# A helical minibinder against UPF0122 protein CLOSPI_00943

The target was UPF0122 protein CLOSPI_00943 from the Terrabacteria group, or possibly one domain of it.

Target sequence: MESSLEKKQRVNLLMDCYGDLLTEKQQMYLDYYYHDDYSLSEIAEILDVSRNAVFDNLKKAVHLLENYEEKLQLMKKHQERLDLIKRIEDDMSLEHKEIVEYLEMLRKI

The site was a long, mostly helical surface where leucines and isoleucines lay among charged side chains. An 83-residue minibinder lay along it with two helices.

Starting binder sequence: SEAKEEILEEFRDKLEEALVDYLEEVNFALQDVFGDDDEDPEEVIEKAEKVIKKKYEEFMEEIEEVIEEFLEELDDDDDDDDD

This is the structural model for those sequences.
Amino acid sequence: MESSLEKKQRVNLLMDCYGDLLTEKQQMYLDYYYHDDYSLSEIAEILDVSRNAVFDNLKKAVHLLENYEEKLQLMKKHQERLDLIKRIEDDMSLEHKEIVEYLEMLRKI
Amino acid sequence: SEAKEEILEEFRDKLEEALVDYLEEVNFALQDVFGDDDEDPEEVIEKAEKVIKKKYEEFMEEIEEVIEEFLEELDDDDDDDDD
């Protein structure tokens, strides 16, 4: 069972990648709930909407983020690039041959 | 040597900075891709793919420059140590 913490971490990472492809309203709902940890009832009170409307807007916004990641994979590839750069940084014996190989790997991500 | 450690630290910093800059440049450029709630999601995704690819090519050019400078600095430092 995915934990609430794991879900929040994933959504925040997706927002880092795709936040600019969301409306300001969608960003606002996600920020309140996933970033700032407001409850559905608190958000509903702040925005003067029903609790069900808050839930529906959050669900639609998360679905859109997941669809962007399904098609674009920016979050997955960013992590792969971070991992590869760390391998380059940690390689104490870097030579020109190894650098060329690392560059080719990075290009393919 | 202390000089080599400084060269390595700068290299690591520049690699990490380049990747951070890439993601920030992608996010900034994506602001122009999404401008309207009425836009077809498939068209948004297609435009985003082109921006991401273009920015990644620019990122790869930056990484190549960082690595070339690093290798040159290491070669120069080794020559100085022989003196």
């Amino acid at each position: 069972m995915e934990s609430s913490l794991e879900k929040k971490q994933r959504v925040n990472l997706l927002m880092d990648c795709y936040g600019d492809l969301l409306t300001e309203k969608q960003q606002m709902y996600l920020d309140y709930y996933y970033h700032d940890d407001y409850s559905l009832s608190e958000i509903a009170e702040i925005l003067d909407v029903s609790r069900n409307a808050v839930f529906d807007n959050l669900k639609k916004a998360v679905h859109l983020l997941e669809n962007y990641e399904e098609k674009l994979q920016l979050m997955k590839k960013h992590q792969e690039r971070l991992d590869l750069i760390k391998r380059i940084e940690d390689d104490m014996s870097l030579e020109h041959k190894e650098i060329v190989e690392y560059l080719e790997m990075l290009r393919k991500i | 040597s202390e000089a080599k450690e400084e060269i390595l630290e700068e290299f690591r910093d520049k690699l990490e900075e380049a990747l951070v800059d890439y993601l920030e440049e992608v996010n900034f450029a994506l602001q122009d891709v999404f401008g309207d709630d009425d836009e077809d999601p498939e068209e948004v995704i297609e435009k985003a793919e082109k921006v991401i690819k273009k920015k990644y090519e620019e990122f790869m050019e930056e990484i190549e420059e960082v690595i070339e400078e690093f290798l040159e600095e290491l070669d120069d430092d080794d020559d100085d140590d022989d003196d």

All structures and effects on binding described here were computed predictions, and none was measured. Each variant applied two edits to the running best, initially the starting binder, and was compared with it.

## Around the target's Glu89 and Arg81

With Glu16 to Asp and Phe28 to Trp in place, predicted binding was about the same as for the running best. In the first helix, Glu16 had rested against the target's Glu89 despite their like charges. The shorter Asp gave up that packing but stayed near the carboxylate, so any repulsion presumably remained. Position 28 made no steady target contact with either ring. Neither edit was kept.

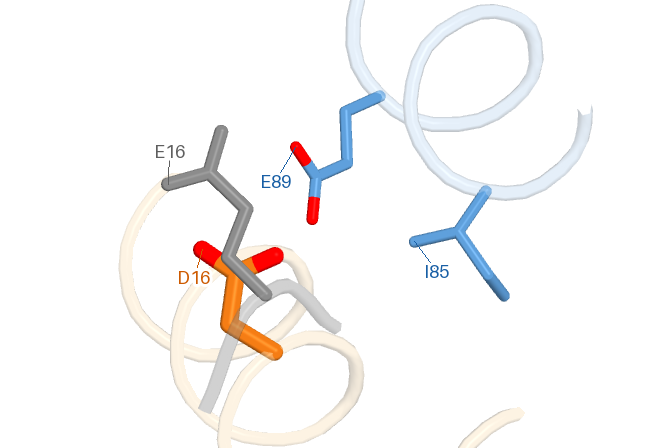
Glu16 to Asp beside the target's Ile85 and Glu89, with the old side chain gray, the new one orange and target residues blue. Here and below, any dashes link polar atoms that lie close in one sampled model; some don't hold up in repeat predictions, and the text doesn't count them.

For Tyr22 to Phe with Tyr56 to Asn, the computed outlook was neutral. Tyr22, in the first helix, had only grazed the target's Leu74 and Arg81, whereas Phe settled against Leu74. In the second helix, Asn56 preserved the tyrosine's hydrogen bond to target Arg81 but lost its packing there and its bond to the backbone of target Leu106. Gains and losses may have cancelled, and both tyrosines stayed.

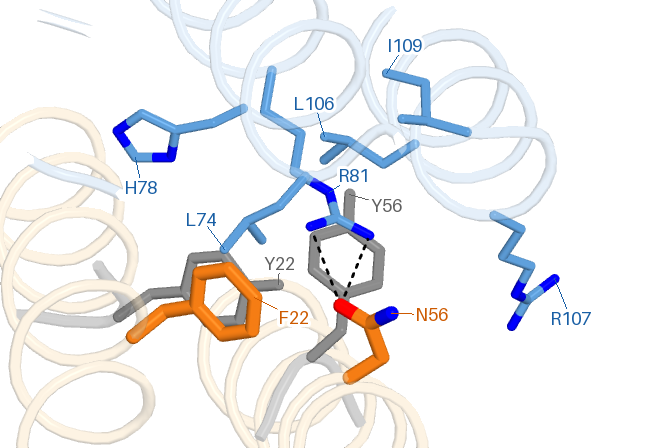
Tyr56 to Asn and Tyr22 to Phe, with target residues including Leu74, Arg81 and Leu106.

## The second helix and the target's C-terminal region

Once Glu17 to Gln and Ile67 to Met were introduced, the binder was predicted to be a tighter partner. Position 17 had no steady target contact before or after. In the second helix, Ile67 had packed on the target's Ile99 and Leu103, and Met held both while also reaching Ile88. A longer, flexible hydrophobic chain plausibly filled this patch better, although its effect was not separated from that of Gln17. Both edits entered the running best.

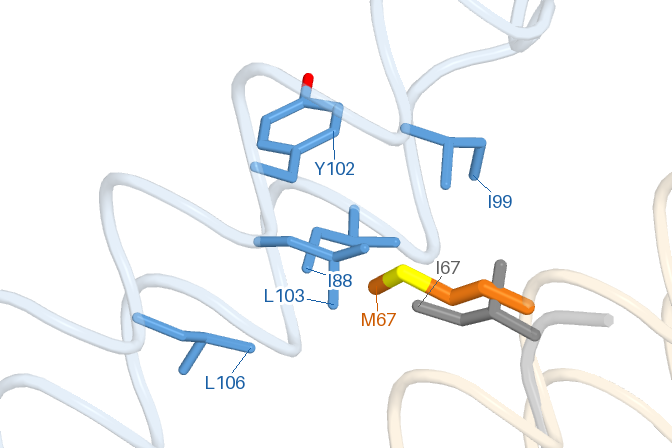
Ile67 to Met among target residues including Ile88, Ile99 and Leu103.

When the binder carried Met60 to Gln and Glu64 to Leu, its predicted affinity fell sharply. Met60 had lain against the target's Leu106 and Arg107, but Gln only brushed Arg107. Leu64 packed on that arginine, giving up the glutamate's salt bridge to it and its contact with target Leu103. The binder's Phe11 also left target Ile88 and Leu94 for Ile99 and Leu103, suggesting that the disturbance spread across both helices. The variant was discarded.

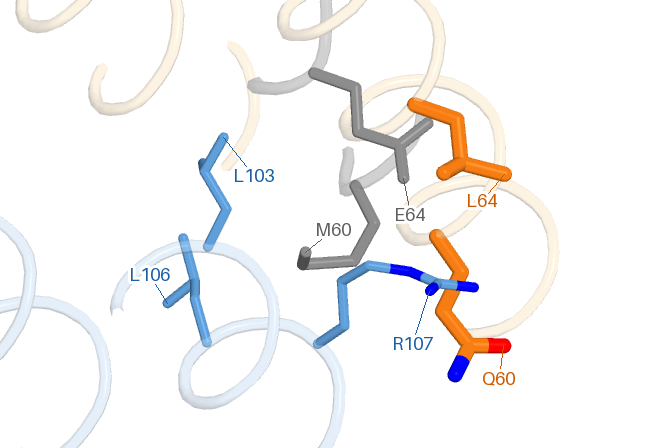
Met60 to Gln and Glu64 to Leu opposite the target's Leu103, Leu106 and Arg107.

With Arg12 to Lys and Leu71 to Val, modelled binding was essentially unchanged. Lys12, in the first helix, still packed on the target's Glu89 but lacked the arginine's hydrogen bond to its backbone. Late in the second helix, Val71 kept target Glu95 and Ile99 and exchanged His96 for Leu94. These conservative replacements appeared to be tolerated, but were not carried forward.

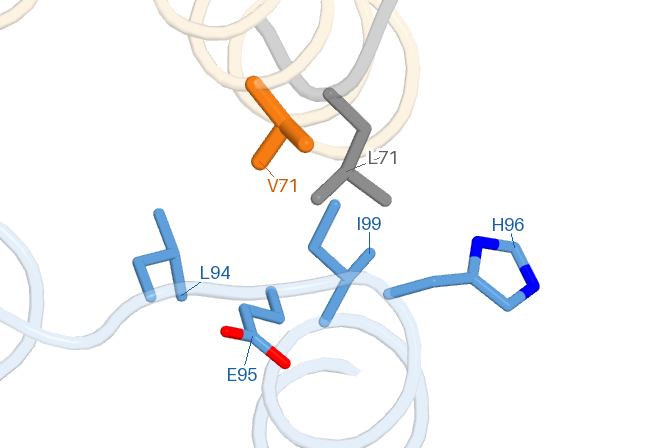
Leu71 to Val beside the target's Leu94, Glu95, His96 and Ile99.

The predicted outlook for Met60 to Glu with Leu71 to Phe was strongly negative. Like Gln before it, Glu60 lost the target's Leu106 and hardly met Arg107, despite its complementary charge. Phe71 kept target His96 but moved from Glu95 and Ile99 to Val100, and the binder's Phe11 again left target Leu94. Losing the methionine's hydrophobic packing was a likely cause, though the bulkier ring could have contributed. Both edits were dropped.

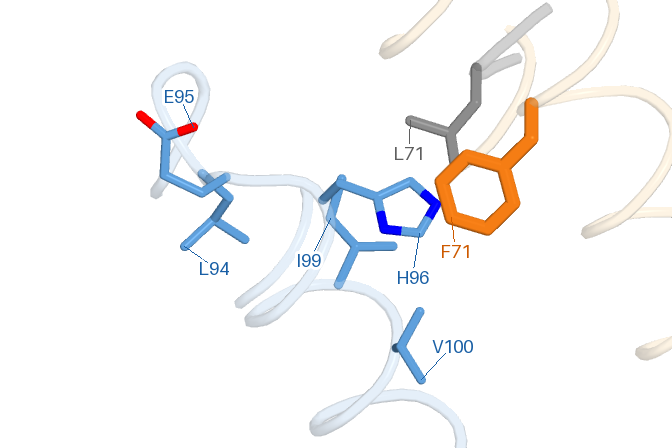
Leu71 to Phe, with target residues including Glu95, His96, Ile99 and Val100.

## The target's His78 helix and its flanks

Given Leu23 to Asn and Gln31 to Val, both in the first helix, the binder became a tighter partner in the prediction. Leu23 had packed on the target's Leu74 and His78. Asn instead hydrogen-bonded to His78, while the binder's Val26 took up contact with Leu74. Val31 rested on target Asp20, as Gln had. An amide may have suited the polar imidazole better than leucine did, but neither edit was tested alone. This became the running best.

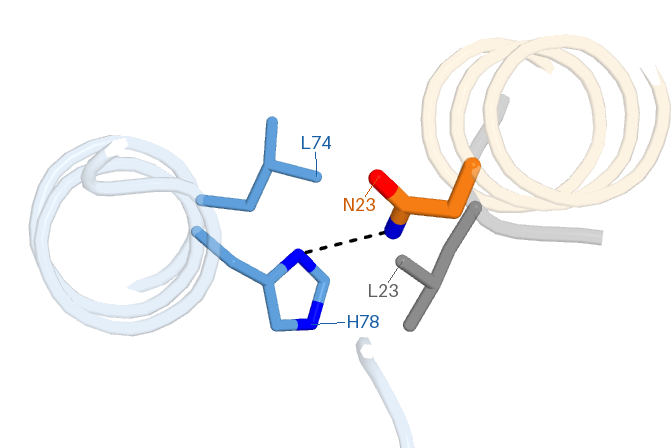
Leu23 to Asn next to the target's Leu74 and His78.

With Tyr56 to Trp and Met60 to Arg on the binder, computed affinity dropped steeply. Trp56 still packed on the target's Arg81 but lost the hydrogen bond to it and all contact with Leu106. Arg60 abandoned the methionine's packing on target Leu103 and Leu106 and brought a positive charge close to Arg107. Since a variant lacking Tyr56 had already been tolerated, position 60 was the likelier source of trouble. Neither edit was retained.

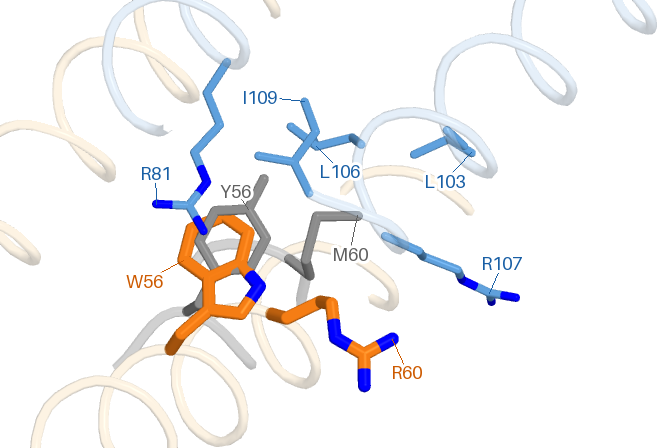
Tyr56 to Trp and Met60 to Arg, with target residues including Arg81, Leu103, Leu106 and Arg107.

Arg12 to Glu with Phe70 to Leu left predicted binding about level with the running best. Glu12 still packed on the target's Glu89, but a like-charge approach replaced the backbone hydrogen bond. In the second helix, Leu70 scarcely reached target Leu94, on which Phe had rested. Both changes looked unfavorable, so the contacts did not explain the tolerance. The running best stood.

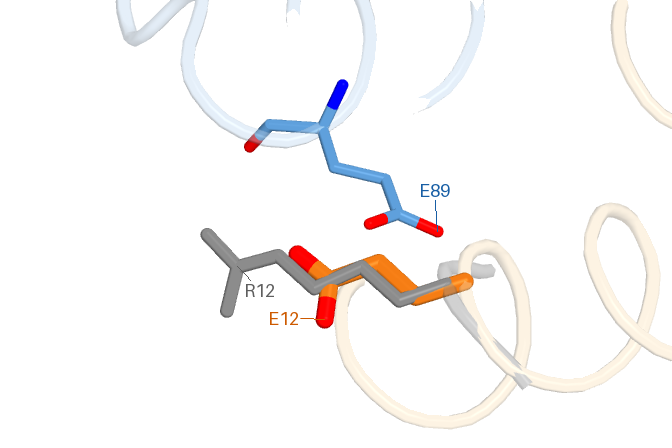
Arg12 to Glu beside the target's Glu89.

## The two ends of the interface

For Leu8 to Arg with Glu68 to Leu, the computed outlook was positive. Neither original residue had made steady contact with the target. Early in the first helix, Arg8 packed on target Met92 and hydrogen-bonded to the backbone of Glu89, a bond that the binder's Arg12 now gave up. In the second helix, Leu68 covered target Ile99. Either or both may have helped by extending the interface around the target's loop, and both were carried forward.

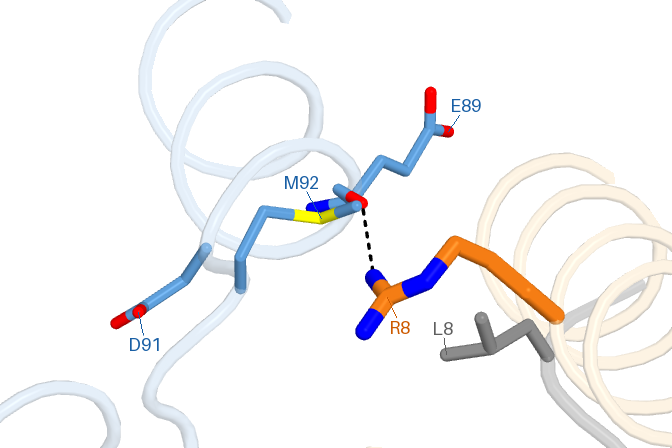
Leu8 to Arg near the target's Glu89, Asp91 and Met92.

After Phe11 to Val and Glu49 to Lys, the binder was predicted to be a looser partner. Phe11 had reached from the first helix to the target's Ile88 and Leu94, whereas Val met only Met92. The binder's Leu15 also lost target Ile88. Position 49, in the second helix, merely skimmed target Lys71 and Leu72 with either charge. The smaller side chain at 11 probably left hydrophobic surface uncovered, and the variant was set aside.

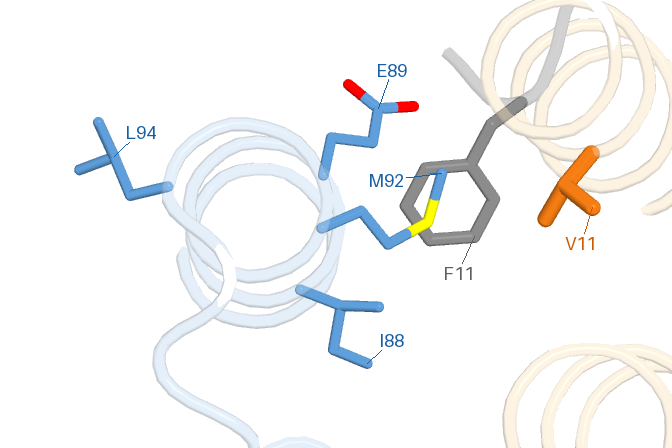
Phe11 to Val among the target's Ile88, Glu89, Met92 and Leu94.

When the binder carried Pro41 to Glu and Val44 to Ala, near the start of its second helix, predicted affinity held steady. Glu41 formed a hydrogen bond to the target's Asn67, where proline had made no steady contact. Position 44 was disengaged both before and after. A peripheral hydrogen bond competes with water, which may be why this one added little. The edits were not kept.

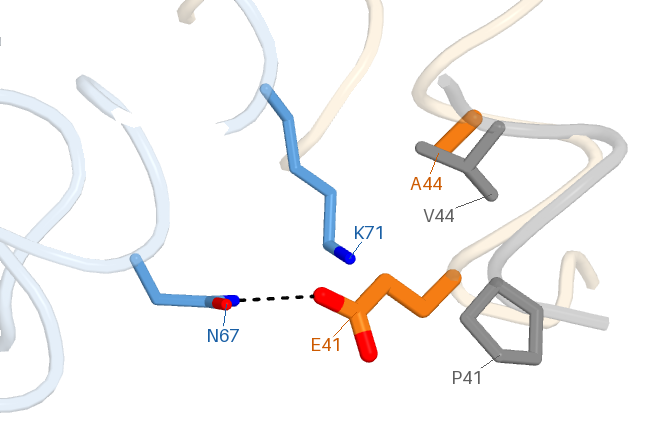
Pro41 to Glu and Val44 to Ala, with the target's Asn67 and Lys71.

With Arg8 to Lys and Leu30 to Val in place, modelled binding was weaker than for the running best. Lys8 lost the bond to the backbone of target Glu89 and only grazed Met92. Further along the first helix, Val30 packed on target Leu21, which Leu30 had hardly touched, but the binder's Asn27 came away from target Asp20 and its Phe34 from target Leu72. The cost could have arisen at either end, and both edits were rejected.

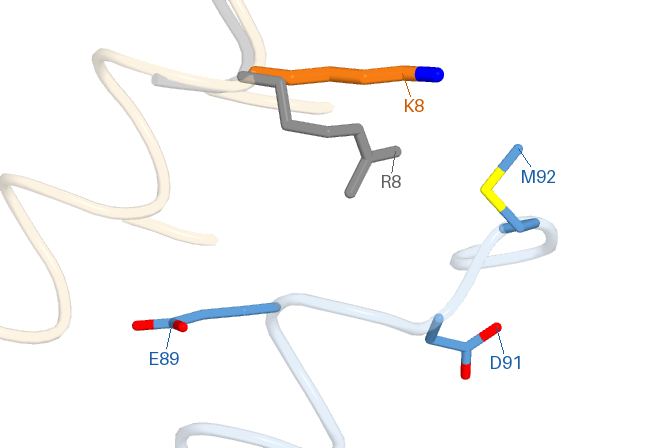
Arg8 to Lys near the target's Glu89, Asp91 and Met92.

## From the target's Arg81 to Ile99

The predicted outlook for Glu49 to Gln with Tyr56 to Glu was neutral. Gln49 turned a glancing contact into a hydrogen bond with the backbone of target Lys71. Glu56 traded the tyrosine's packing and hydrogen bonds at target Arg81 and Leu106 for salt bridges to Lys77 and Arg81. As with Asn56, a polar link to Arg81 survived and may have been enough. The running best was unchanged.

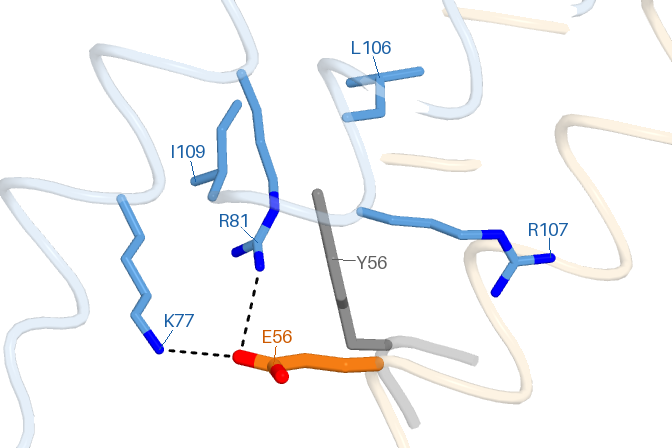
Tyr56 to Glu, with target residues including Lys77, Arg81 and Leu106.

With Leu15 to Arg and Glu16 to Gln engineered in, the binder was predicted to be a much looser partner. Arg15 left the leucine's place on target Ile88, packing on Ile85 and forming a salt bridge with Glu89. Gln16 lost steady contact altogether, including a salt bridge that Glu16 by then made to target Lys86. The binder's Phe11 also lost target Ile88 and Leu94. The new ion pair apparently could not repay the disrupted hydrophobic cluster, and neither edit was kept.

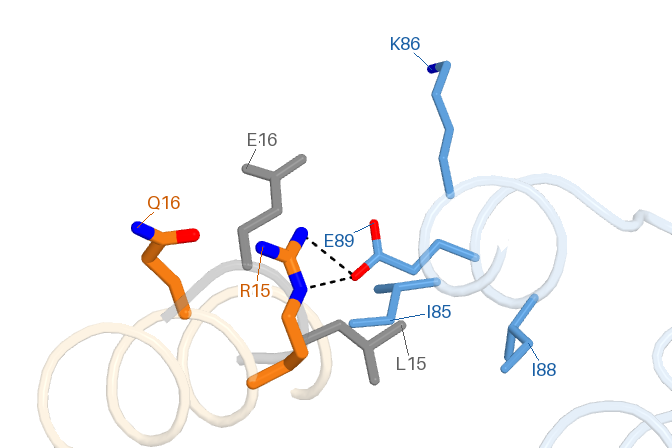
Leu15 to Arg and Glu16 to Gln against the target's Ile85, Lys86, Ile88 and Glu89.

When Leu19 to Ile and Glu64 to Asp were combined, computed affinity fell. In the middle of the first helix, position 19 moved from the target's His78 and Leu82 to Arg81 and Ile85. Asp64 formed a salt bridge with target Arg107 in place of the glutamate's packing on Leu103. The whole binder shifted, and its Phe11 lost target Ile88. Side-chain shape seemed to matter even where chemistry was conserved, though either edit could have been responsible. The variant was dropped.

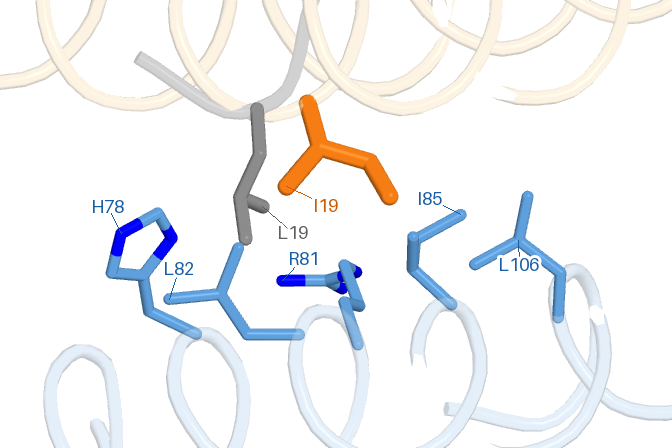
Leu19 to Ile, with target residues including His78, Arg81, Leu82 and Ile85.

With Arg8 to Gln and Leu68 to Tyr, predicted binding matched that of the running best. Gln8, like Lys8, lost the bond to the backbone of target Glu89 and barely reached Met92. Tyr68 in the binder kept target Ile99 and added His96. Either the larger ring compensated, or Arg8 mattered less than the lysine variant had suggested. The edits were not adopted.

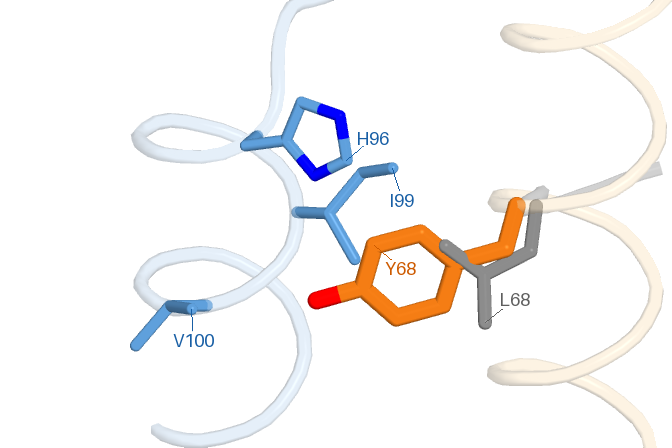
Leu68 to Tyr beside the target's His96, Ile99 and Val100.

## The interface as a whole

The overall best design carried Leu8 to Arg, Glu17 to Gln, Leu23 to Asn, Gln31 to Val, Ile67 to Met and Glu68 to Leu. It was predicted to bind far better than the starting binder, with a confidently modelled interface.

Final binder sequence: SEAKEEIREEFRDKLEQALVDYNEEVNFALVDVFGDDDEDPEEVIEKAEKVIKKKYEEFMEEIEEVMLEFLEELDDDDDDDDD

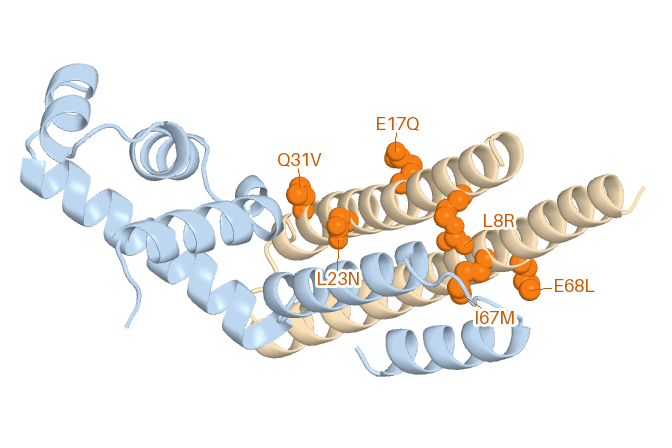
The final complex, with the target pale blue, the binder pale orange and side chains that differ from the start as orange spheres.

The predictions favored hydrophobic coverage of the target's Ile88, Leu94, Ile99, Leu103 and Leu106. On the binder, that meant a large ring at 11, leucine at 15, methionines at 60 and 67, an aliphatic residue at 71, and leucine or tyrosine at 68. The binder's Leu19 sat on target His78 and Leu82, while its Phe34 covered target Leu21, Tyr68 and Leu72 at the far end.

Polar groups were favored beside this core: Asn23 for the target's His78, a hydrogen-bonding or acidic residue at 56 for its Arg81, and perhaps Arg8 for the backbone of its Glu89. Binder positions 12, 28, 41 and 44 appeared permissive. Because edits came in pairs, each of these assignments remained an inference.

The predictions argued most strongly against polar or charged residues at binder position 60 and against a charge at 15. They also discouraged shrinking Phe11, and suggested caution in reshaping Leu19 or replacing Glu64. No variant that pulled Phe11 off the target's Ile88 or Leu94 held its predicted affinity, even when it gained a salt bridge.